# A helical minibinder against PduH

The starting design is a 65-residue minibinder that lays two helices across a loop-rich surface of the PduH protein from Mycobacteriaceae. All structures and outcomes here are computed predictions, with no binding measurements behind them.

Target sequence: MSRDKGPTRPVIVVASVAAGPIEDAVLAGIEEEGVPFVVDRDVDRAEGADAAALARVAALRSPLGVGVGIDAAQGICVQPEKVADPMADLMSPPGAGAETARVLGHDAARICVGLPLKGAGRRGT

Starting design: SYRERLYERFKEGLEYQRRYLGVDFPEIDEPLYDMSDEELIAEIKAVQDRYIDALVERYRRRRRR

Backbone model:
């Protein structure tokens, strides 16, 4: 087995190409929920990868089975490992802003632990 | 400390699911400090698996409109 199979601790993997306000907001959302995470910069070697592709790789590496992708254009995708196709309510296009990014961070954590989502599905019913 | 925060949030998720979604998950009896990371992950993933199914179904139902 390769030693590069990803983290062994119960963390969300955030595959993010660059630090910045959008990343900060996503991480703040996860932190506010109390779920641990790691930021993975090594995924940038797949130049041009969009947020969905980054999130899928991150989900596969996450022991908690949830990945977040933040691409070079600052698009965001939250991807549960179990779900094959990205859910539109768990994605954000570039330019949606830090408030949207923070809600997606909350939702990544809430998927992990089974709490009602803040953004996806609106009104958490 | 991260294990404590995670475990507490996980227990809150279980309570939500039992109360509002009607899912009957077993109680977790083992104290946190006795659990390995592998055991904690396994408990979370077992519950998460069922939660994601319910979440996806609810999401798809809303999107049909």
């Amino acid at each position: 087995m390769s030693r590069d199979k990803g983290p062994t601790r119960p963390v969300i993997v955030v595959a993010s190409v660059a630090a910045g306000p959008i990343e900060d907001a996503v991480l703040a959302g996860i932190e506010e929920e109390g779920v641990p995470f790691v930021v993975d910069r090594d995924v940038d070697r797949a130049e041009g990868a969009d947020a969905a592709a980054l999130a899928r790789v991150a989900a596969l590496r996450s022991p908690l089975g949830v990945g977040v992708g933040i691409d070079a254009a600052q698009g965001i995708c939250v991807q549960p490992e179990k779900v094959a196709d990205p859910m539109a309510d768990l994605m954000s296009p570039p330019g949606a802003g830090a408030e949207t990014a923070r809600v997606l961070g909350h939702d990544a954590a809430r998927i992990c632990v089974g709490l009602p989502l803040k953004g996806a599905g609106r009104r958490g019913t | 400390s991260y294990r404590e925060r995670l475990y507490e949030r996980f227990k809150e998720g279980l309570e939500y699911q039992r109360r509002y979604l009607g899912v009957d998950f077993p109680e977790i009896d083992e104290p946190l400090y006795d659990m390995s990371d592998e055991e904690l992950i396994a408990e979370i993933k077992a519950v998460q698996d069922r939660y994601i199914d319910a979440l996806v179904e609810r999401y798809r139902r809303r999107r049909r409109r």

In the binder's first helix, Y2 and L6 rest on target P10 and P36, while R5 and R9 pair with target E31 and E33. The second helix runs past target L64, E81 and K82 and along the stretch from I111 to L117. Each candidate below modifies the template, meaning the best design so far, and is compared with it.

## Y2W and D49Y

Binder Y2, which lies against target R9, P10 and P36, becomes tryptophan. D49, a salt-bridge partner of target K82, becomes tyrosine.

The candidate performs about like the template in silico, and neither change is kept. W2 still covers both prolines, while Y49 leans on target E81 and K82 and hydrogen-bonds to E81. These new contacts may just offset the lost charge pair.

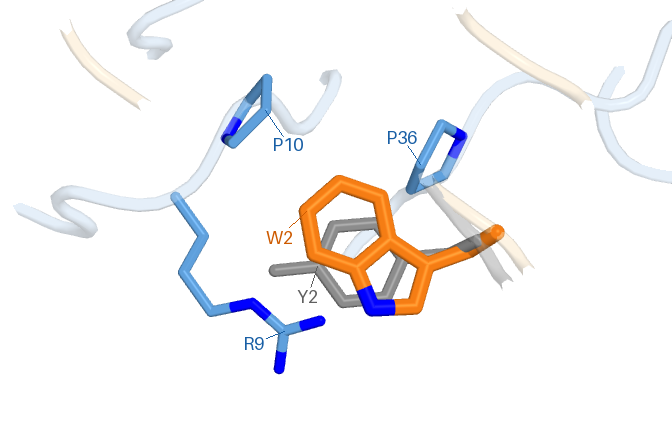
Y2W beside target R9, P10 and P36, with the old side chain gray, the new one orange and the target residues blue. Here and below, any dashes link polar atoms that lie close in one sampled model; only those that persist from model to model count as bonds in the text.

## E12A and D49S

Alanine replaces binder E12, which only grazes target L115, and serine replaces D49 opposite target K82.

The pair is predicted to stabilize the complex and enters the template. A12 remains marginal, whereas S49 exchanges the salt bridge for hydrogen bonds to target K82, including one involving backbone. A small polar group may suffice beside a lysine already paired with binder D53, and alanine may favor the helix. The two contributions cannot be separated.

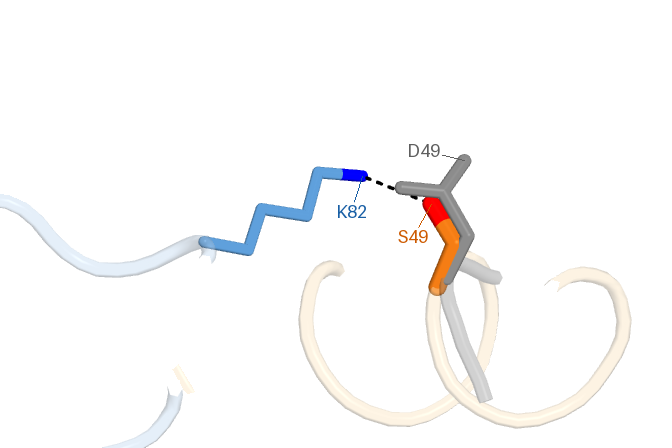
D49S beside target K82.

## R9H and Y51F

Binder R9, which pairs with target E33 and touches G34 and V113, becomes histidine. Y51, which rests on target G114 and L115 and hydrogen-bonds to the L115 backbone, becomes phenylalanine.

This candidate underperforms severely in silico. H9 bonds to the backbone of target E33 and A109 but forms no salt bridge. F51 adds nonpolar contacts but has no hydroxyl to offer the backbone. The gains apparently cannot repay the lost polar interactions.

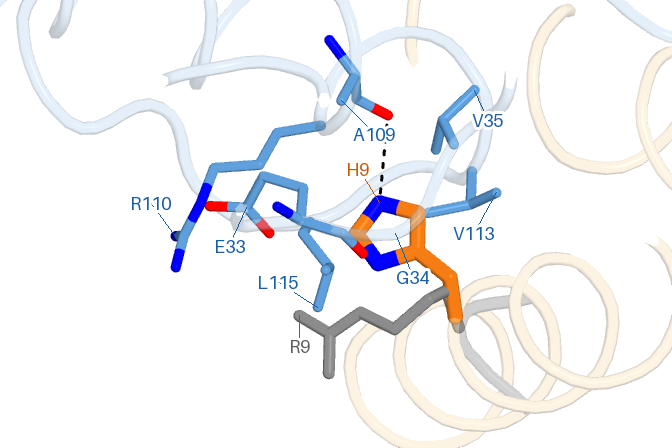
R9H among target E33, V35, A109 and V113.

## L14W and D53R

Tryptophan replaces binder L14, which scarcely reaches target V113, and arginine replaces D53, the remaining salt-bridge partner of target K82.

Together they are predicted to destabilize the complex. W14 stays peripheral, R53 finds no lasting partner, and binder S49 loses its bonds to target K82. Placing a positive charge beside that lysine probably unsettles the local network.

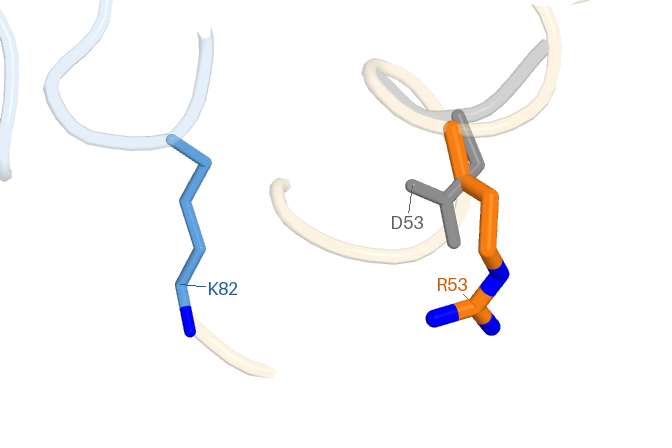
D53R next to target K82.

## G13V and Y51M

Binder G13, lightly touching target V113 through L115, becomes valine. Y51, bonded to the target L115 backbone, becomes methionine.

The predicted result is a large destabilization. V13 presses on target V113 and L115, but M51 retains only the G114 contact, and binder R9 no longer lies against target E33 and V113. Loss of the tyrosine's bond, crowding by valine, or both could be responsible.

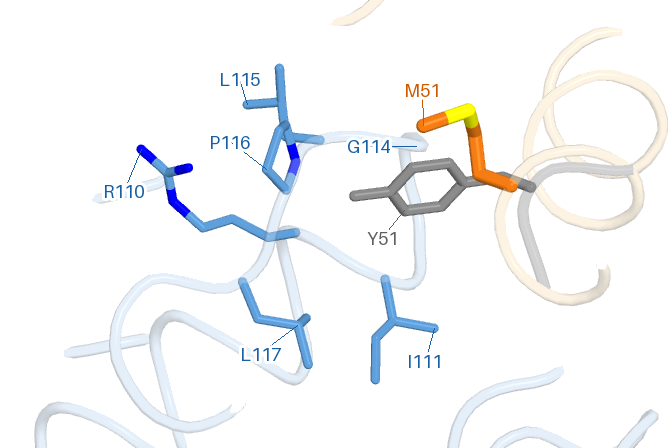
Y51M near target I111, G114, L115 and L117.

## E30R, K45R and R65Q

Binder loop residues E30 and R65, neither in sustained contact with the target, become arginine and glutamine. K45, which lies on target L64 and pairs with E81, becomes arginine.

The candidate outperforms the template in silico, and all three changes are carried forward. R45 preserves the lysine's interactions, touches target G65 and hydrogen-bonds to the P63 backbone. Its broad guanidinium group plausibly serves a carboxylate and a carbonyl at once. R30 and Q65 stay off the interface, though indirect contributions remain possible.

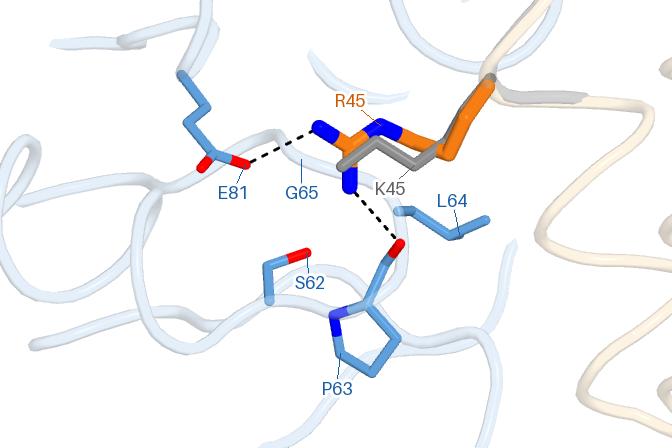
K45R with target P63, L64, G65 and E81.

## Y2W and Y7F

Binder Y2, on target R9, P10 and P36, again becomes tryptophan. Y7, which has no persistent target contact, becomes phenylalanine.

Predicted stability is essentially unchanged, so the template stands. W2 meets the same residues as the tyrosine, suggesting that this proline patch accepts either aromatic ring without rewarding the larger one.

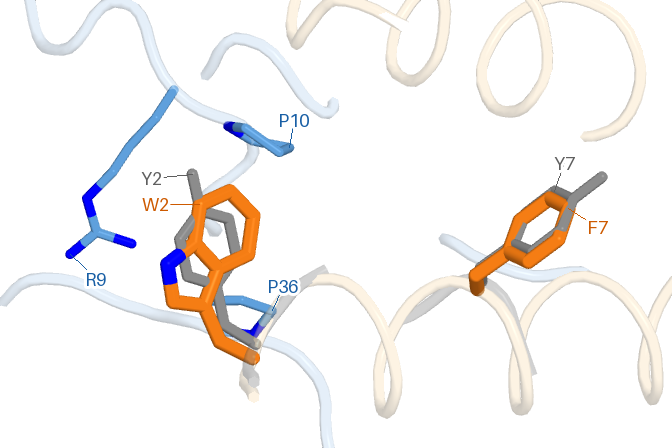
Y2W and Y7F, shown with target R9, P10 and P36.

## V47A and R58E

In the binder's second helix, V47 becomes alanine and R58 becomes glutamate. Neither original residue engages the target consistently.

In silico the candidate roughly ties with the template, which is retained. The new side chains also lack lasting target contacts, which probably explains why even a charge reversal is tolerated.

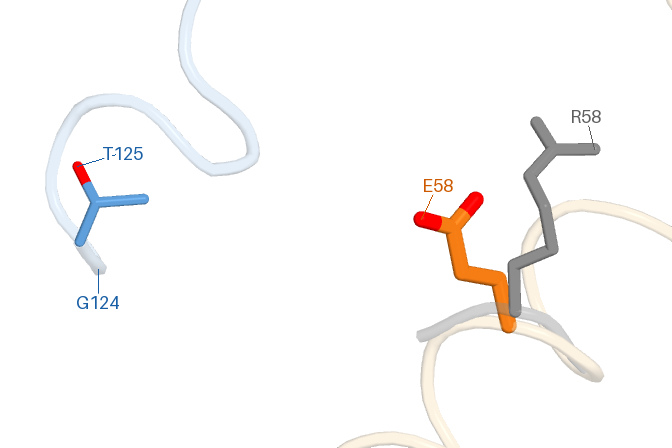
R58E, shown with target G124 and T125.

## R9G and Q48I

Glycine replaces binder R9, the partner of target E33. Isoleucine replaces Q48, which hydrogen-bonds to the backbone of target L64 and C112.

These changes are predicted to destabilize the complex greatly. G9 merely brushes target V113, and I48 touches C112 without bonding to it. Each helix thus loses a polar attachment, and glycine may also weaken the first helix itself.

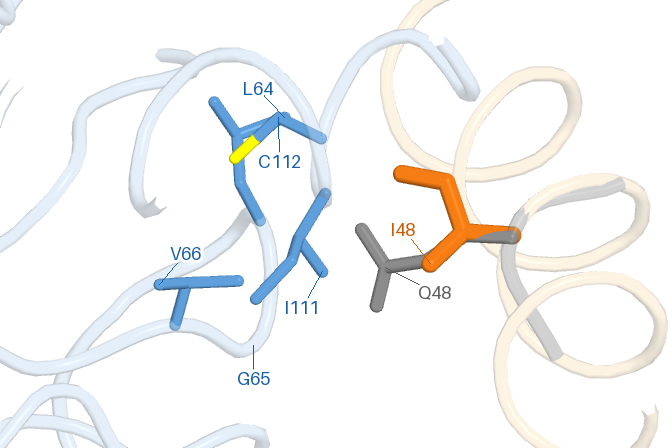
Q48I among target L64, I111 and C112.

## I44V and I52M

Binder I44, seated on target L64, shortens to valine. I52, nestled against target P80, K82 and I111, becomes methionine.

The candidate underperforms by a wide margin in silico. V44 still reaches target L64, but M52 keeps only P80, and binder S49 loses its backbone-mediated bond to target K82. The site may need isoleucine's branched shape at position 52, although a cost from valine is not excluded.

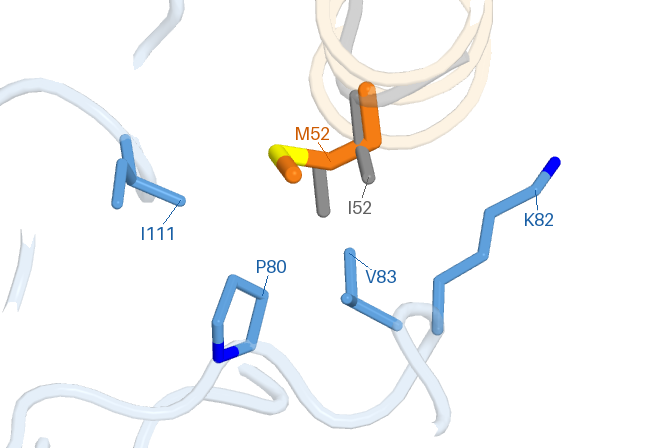
I52M beside target P80, K82, V83 and I111.

## R9L and Y16V

Leucine takes the place of binder R9 at target E33, and valine that of Y16, which covers target L115 and P116.

A less stable complex is predicted. L9 touches target G34 and V113 but gives up E33, while V16 reaches only P116. Binder R5 also loses its bonds to target E31, so the first helix seems to loosen from both acidic residues.

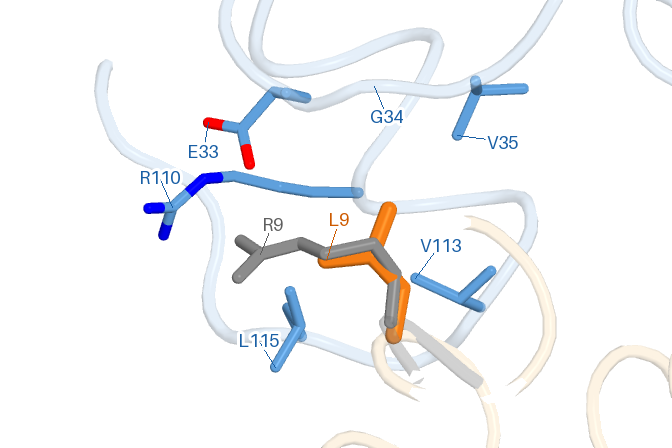
R9L near target E33, G34 and V113.

## D37M and R45I

Binder D37, resting on target P10, becomes methionine. R45, which links the target P63 backbone with E81, becomes isoleucine.

In silico, this combination underperforms the template. M37 keeps the proline contact and adds no other, while I45 retains only target L64. The likeliest cost is the loss of arginine's salt bridge and hydrogen bond, which a hydrocarbon cannot supply.

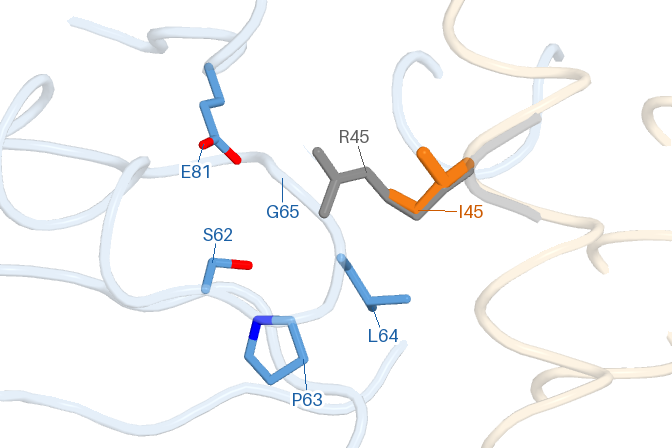
R45I with target P63, L64, G65 and E81.

## F10I and D37W

Isoleucine replaces binder F10, which only skims target V113, and tryptophan replaces D37 on target P10.

The pair is predicted to be strongly destabilizing. Both positions keep their former contacts, so these do not explain the result. Elsewhere, binder R5 loses its bonds to target E31, hinting that altered internal packing or the bulky indole shifts the first helix.

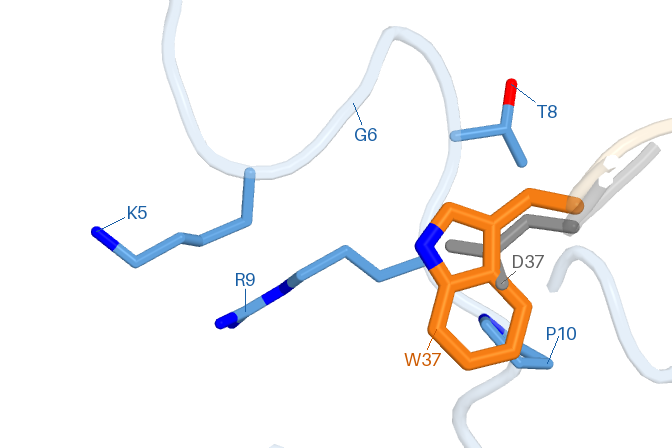
D37W beside target T8, R9 and P10.

## S49Y and R62S

Binder S49, hydrogen-bonded to target K82, becomes tyrosine. R62, which in the template pairs with target D89, becomes serine.

The candidate underperforms in silico. Y49 lies against target K82 without the hydrogen bonds, and S62 has no stable partner. Either polar loss along the second helix could account for the decline.

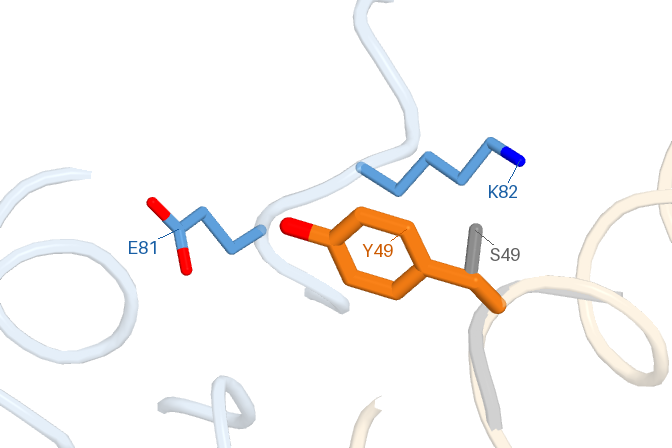
S49Y next to target E81 and K82.

## R3K, I52L and Y59R

Binder R3, without a regular target contact, becomes lysine, and I52, on target P80, K82 and I111, becomes leucine. Y59, which lies on target M87 and D89 and bonds to the A88 backbone, becomes arginine.

The changes are predicted to destabilize the complex. L52 misses target I111, as methionine did, again suggesting a preference for isoleucine's shape. R59 gains a salt bridge to target D89 but forfeits the backbone bond, which may also matter.

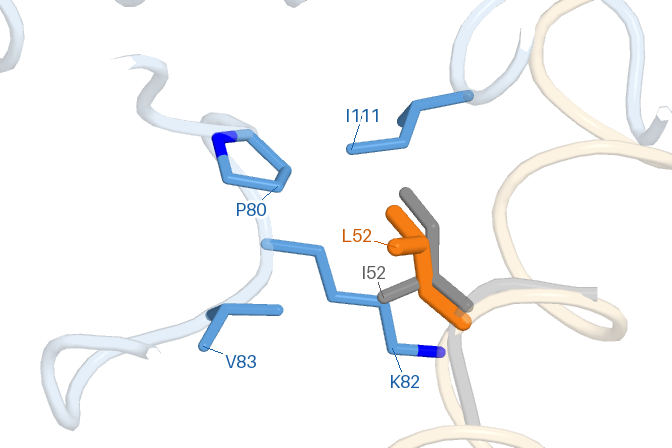
I52L among target P80, K82, V83 and I111.

## R9L, Y16T and R62Q

Binder R9 and R62, paired with target E33 and D89 respectively, become leucine and glutamine. Y16, on target L115 and P116, becomes threonine.

The template outperforms this candidate in silico. L9 again settles on target G34 and V113, T16 keeps only P116, and Q62 disengages. Missing salt bridges and reduced coverage by the smaller threonine are all plausible causes.

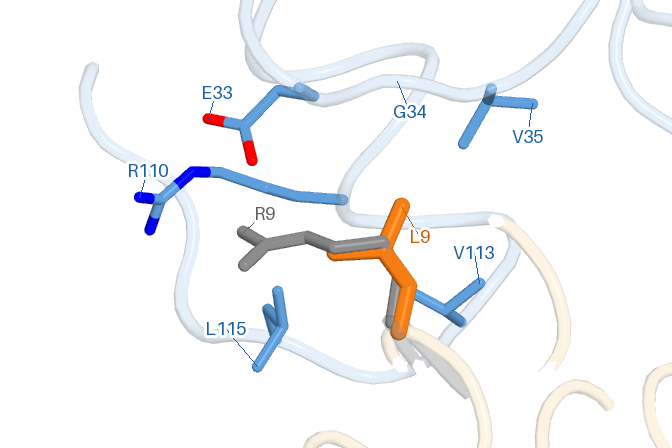
R9L with target E33, G34 and V113.

## D37I and Q48L

Isoleucine replaces binder D37 on target P10, and leucine replaces Q48 between the backbones of target L64 and C112.

Predicted stability falls sharply. I37 still meets the proline, while L48 rests on target I111 with no hydrogen bonds. The parallel with Q48I points to a need for glutamine's amide, although neither replacement is tested alone.

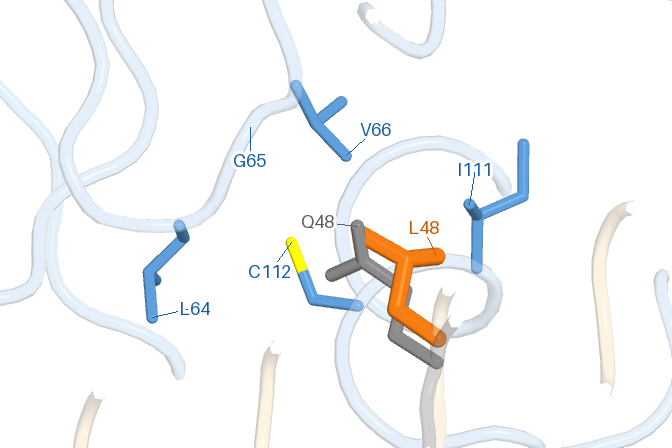
Q48L near target L64, I111 and C112.

## The resulting design

The best design carries E12A, E30R, K45R, D49S and R65Q. It outperforms the starting design in silico, and its interface is predicted with confidence.

Final sequence: SYRERLYERFKAGLEYQRRYLGVDFPEIDRPLYDMSDEELIAEIRAVQSRYIDALVERYRRRRRQ

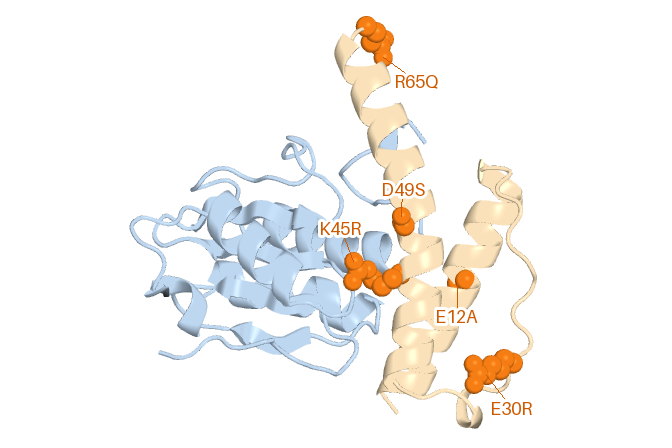
The final complex, with the target pale blue, the binder pale orange and the side chains that differ from the start as orange spheres.

## What PduH wants from a binder

The predictions favor side chains that hydrogen-bond to the target's exposed backbone: binder R45 to P63, Q48 to L64 and C112, Y51 to L115, and Y59 to A88. They also favor complementary charges, with binder arginines 5, 9, 45 and 62 facing target E31, E33, E81 and D89. Target K82 appears best served by an acid at binder position 53 and a small polar residue at 49.

Nonpolar support comes from an aromatic residue at binder position 2, together with L6 and I41, on the target's prolines. Binder Y16 covers target L115 and P116, I44 and L55 meet target L64 and L117, and I52 fits between target P80, K82 and I111.

Because the changes come in groups, individual preferences remain inferences. Still, the predictions argue against trading polar anchors for hydrophobic contact, placing a positive charge at binder position 53, reshaping I52, shrinking Y16, or combining a smaller residue at 10 with a bulky one at 37. Binder positions 7, 47 and 58, outside the interface, appear to allow more freedom.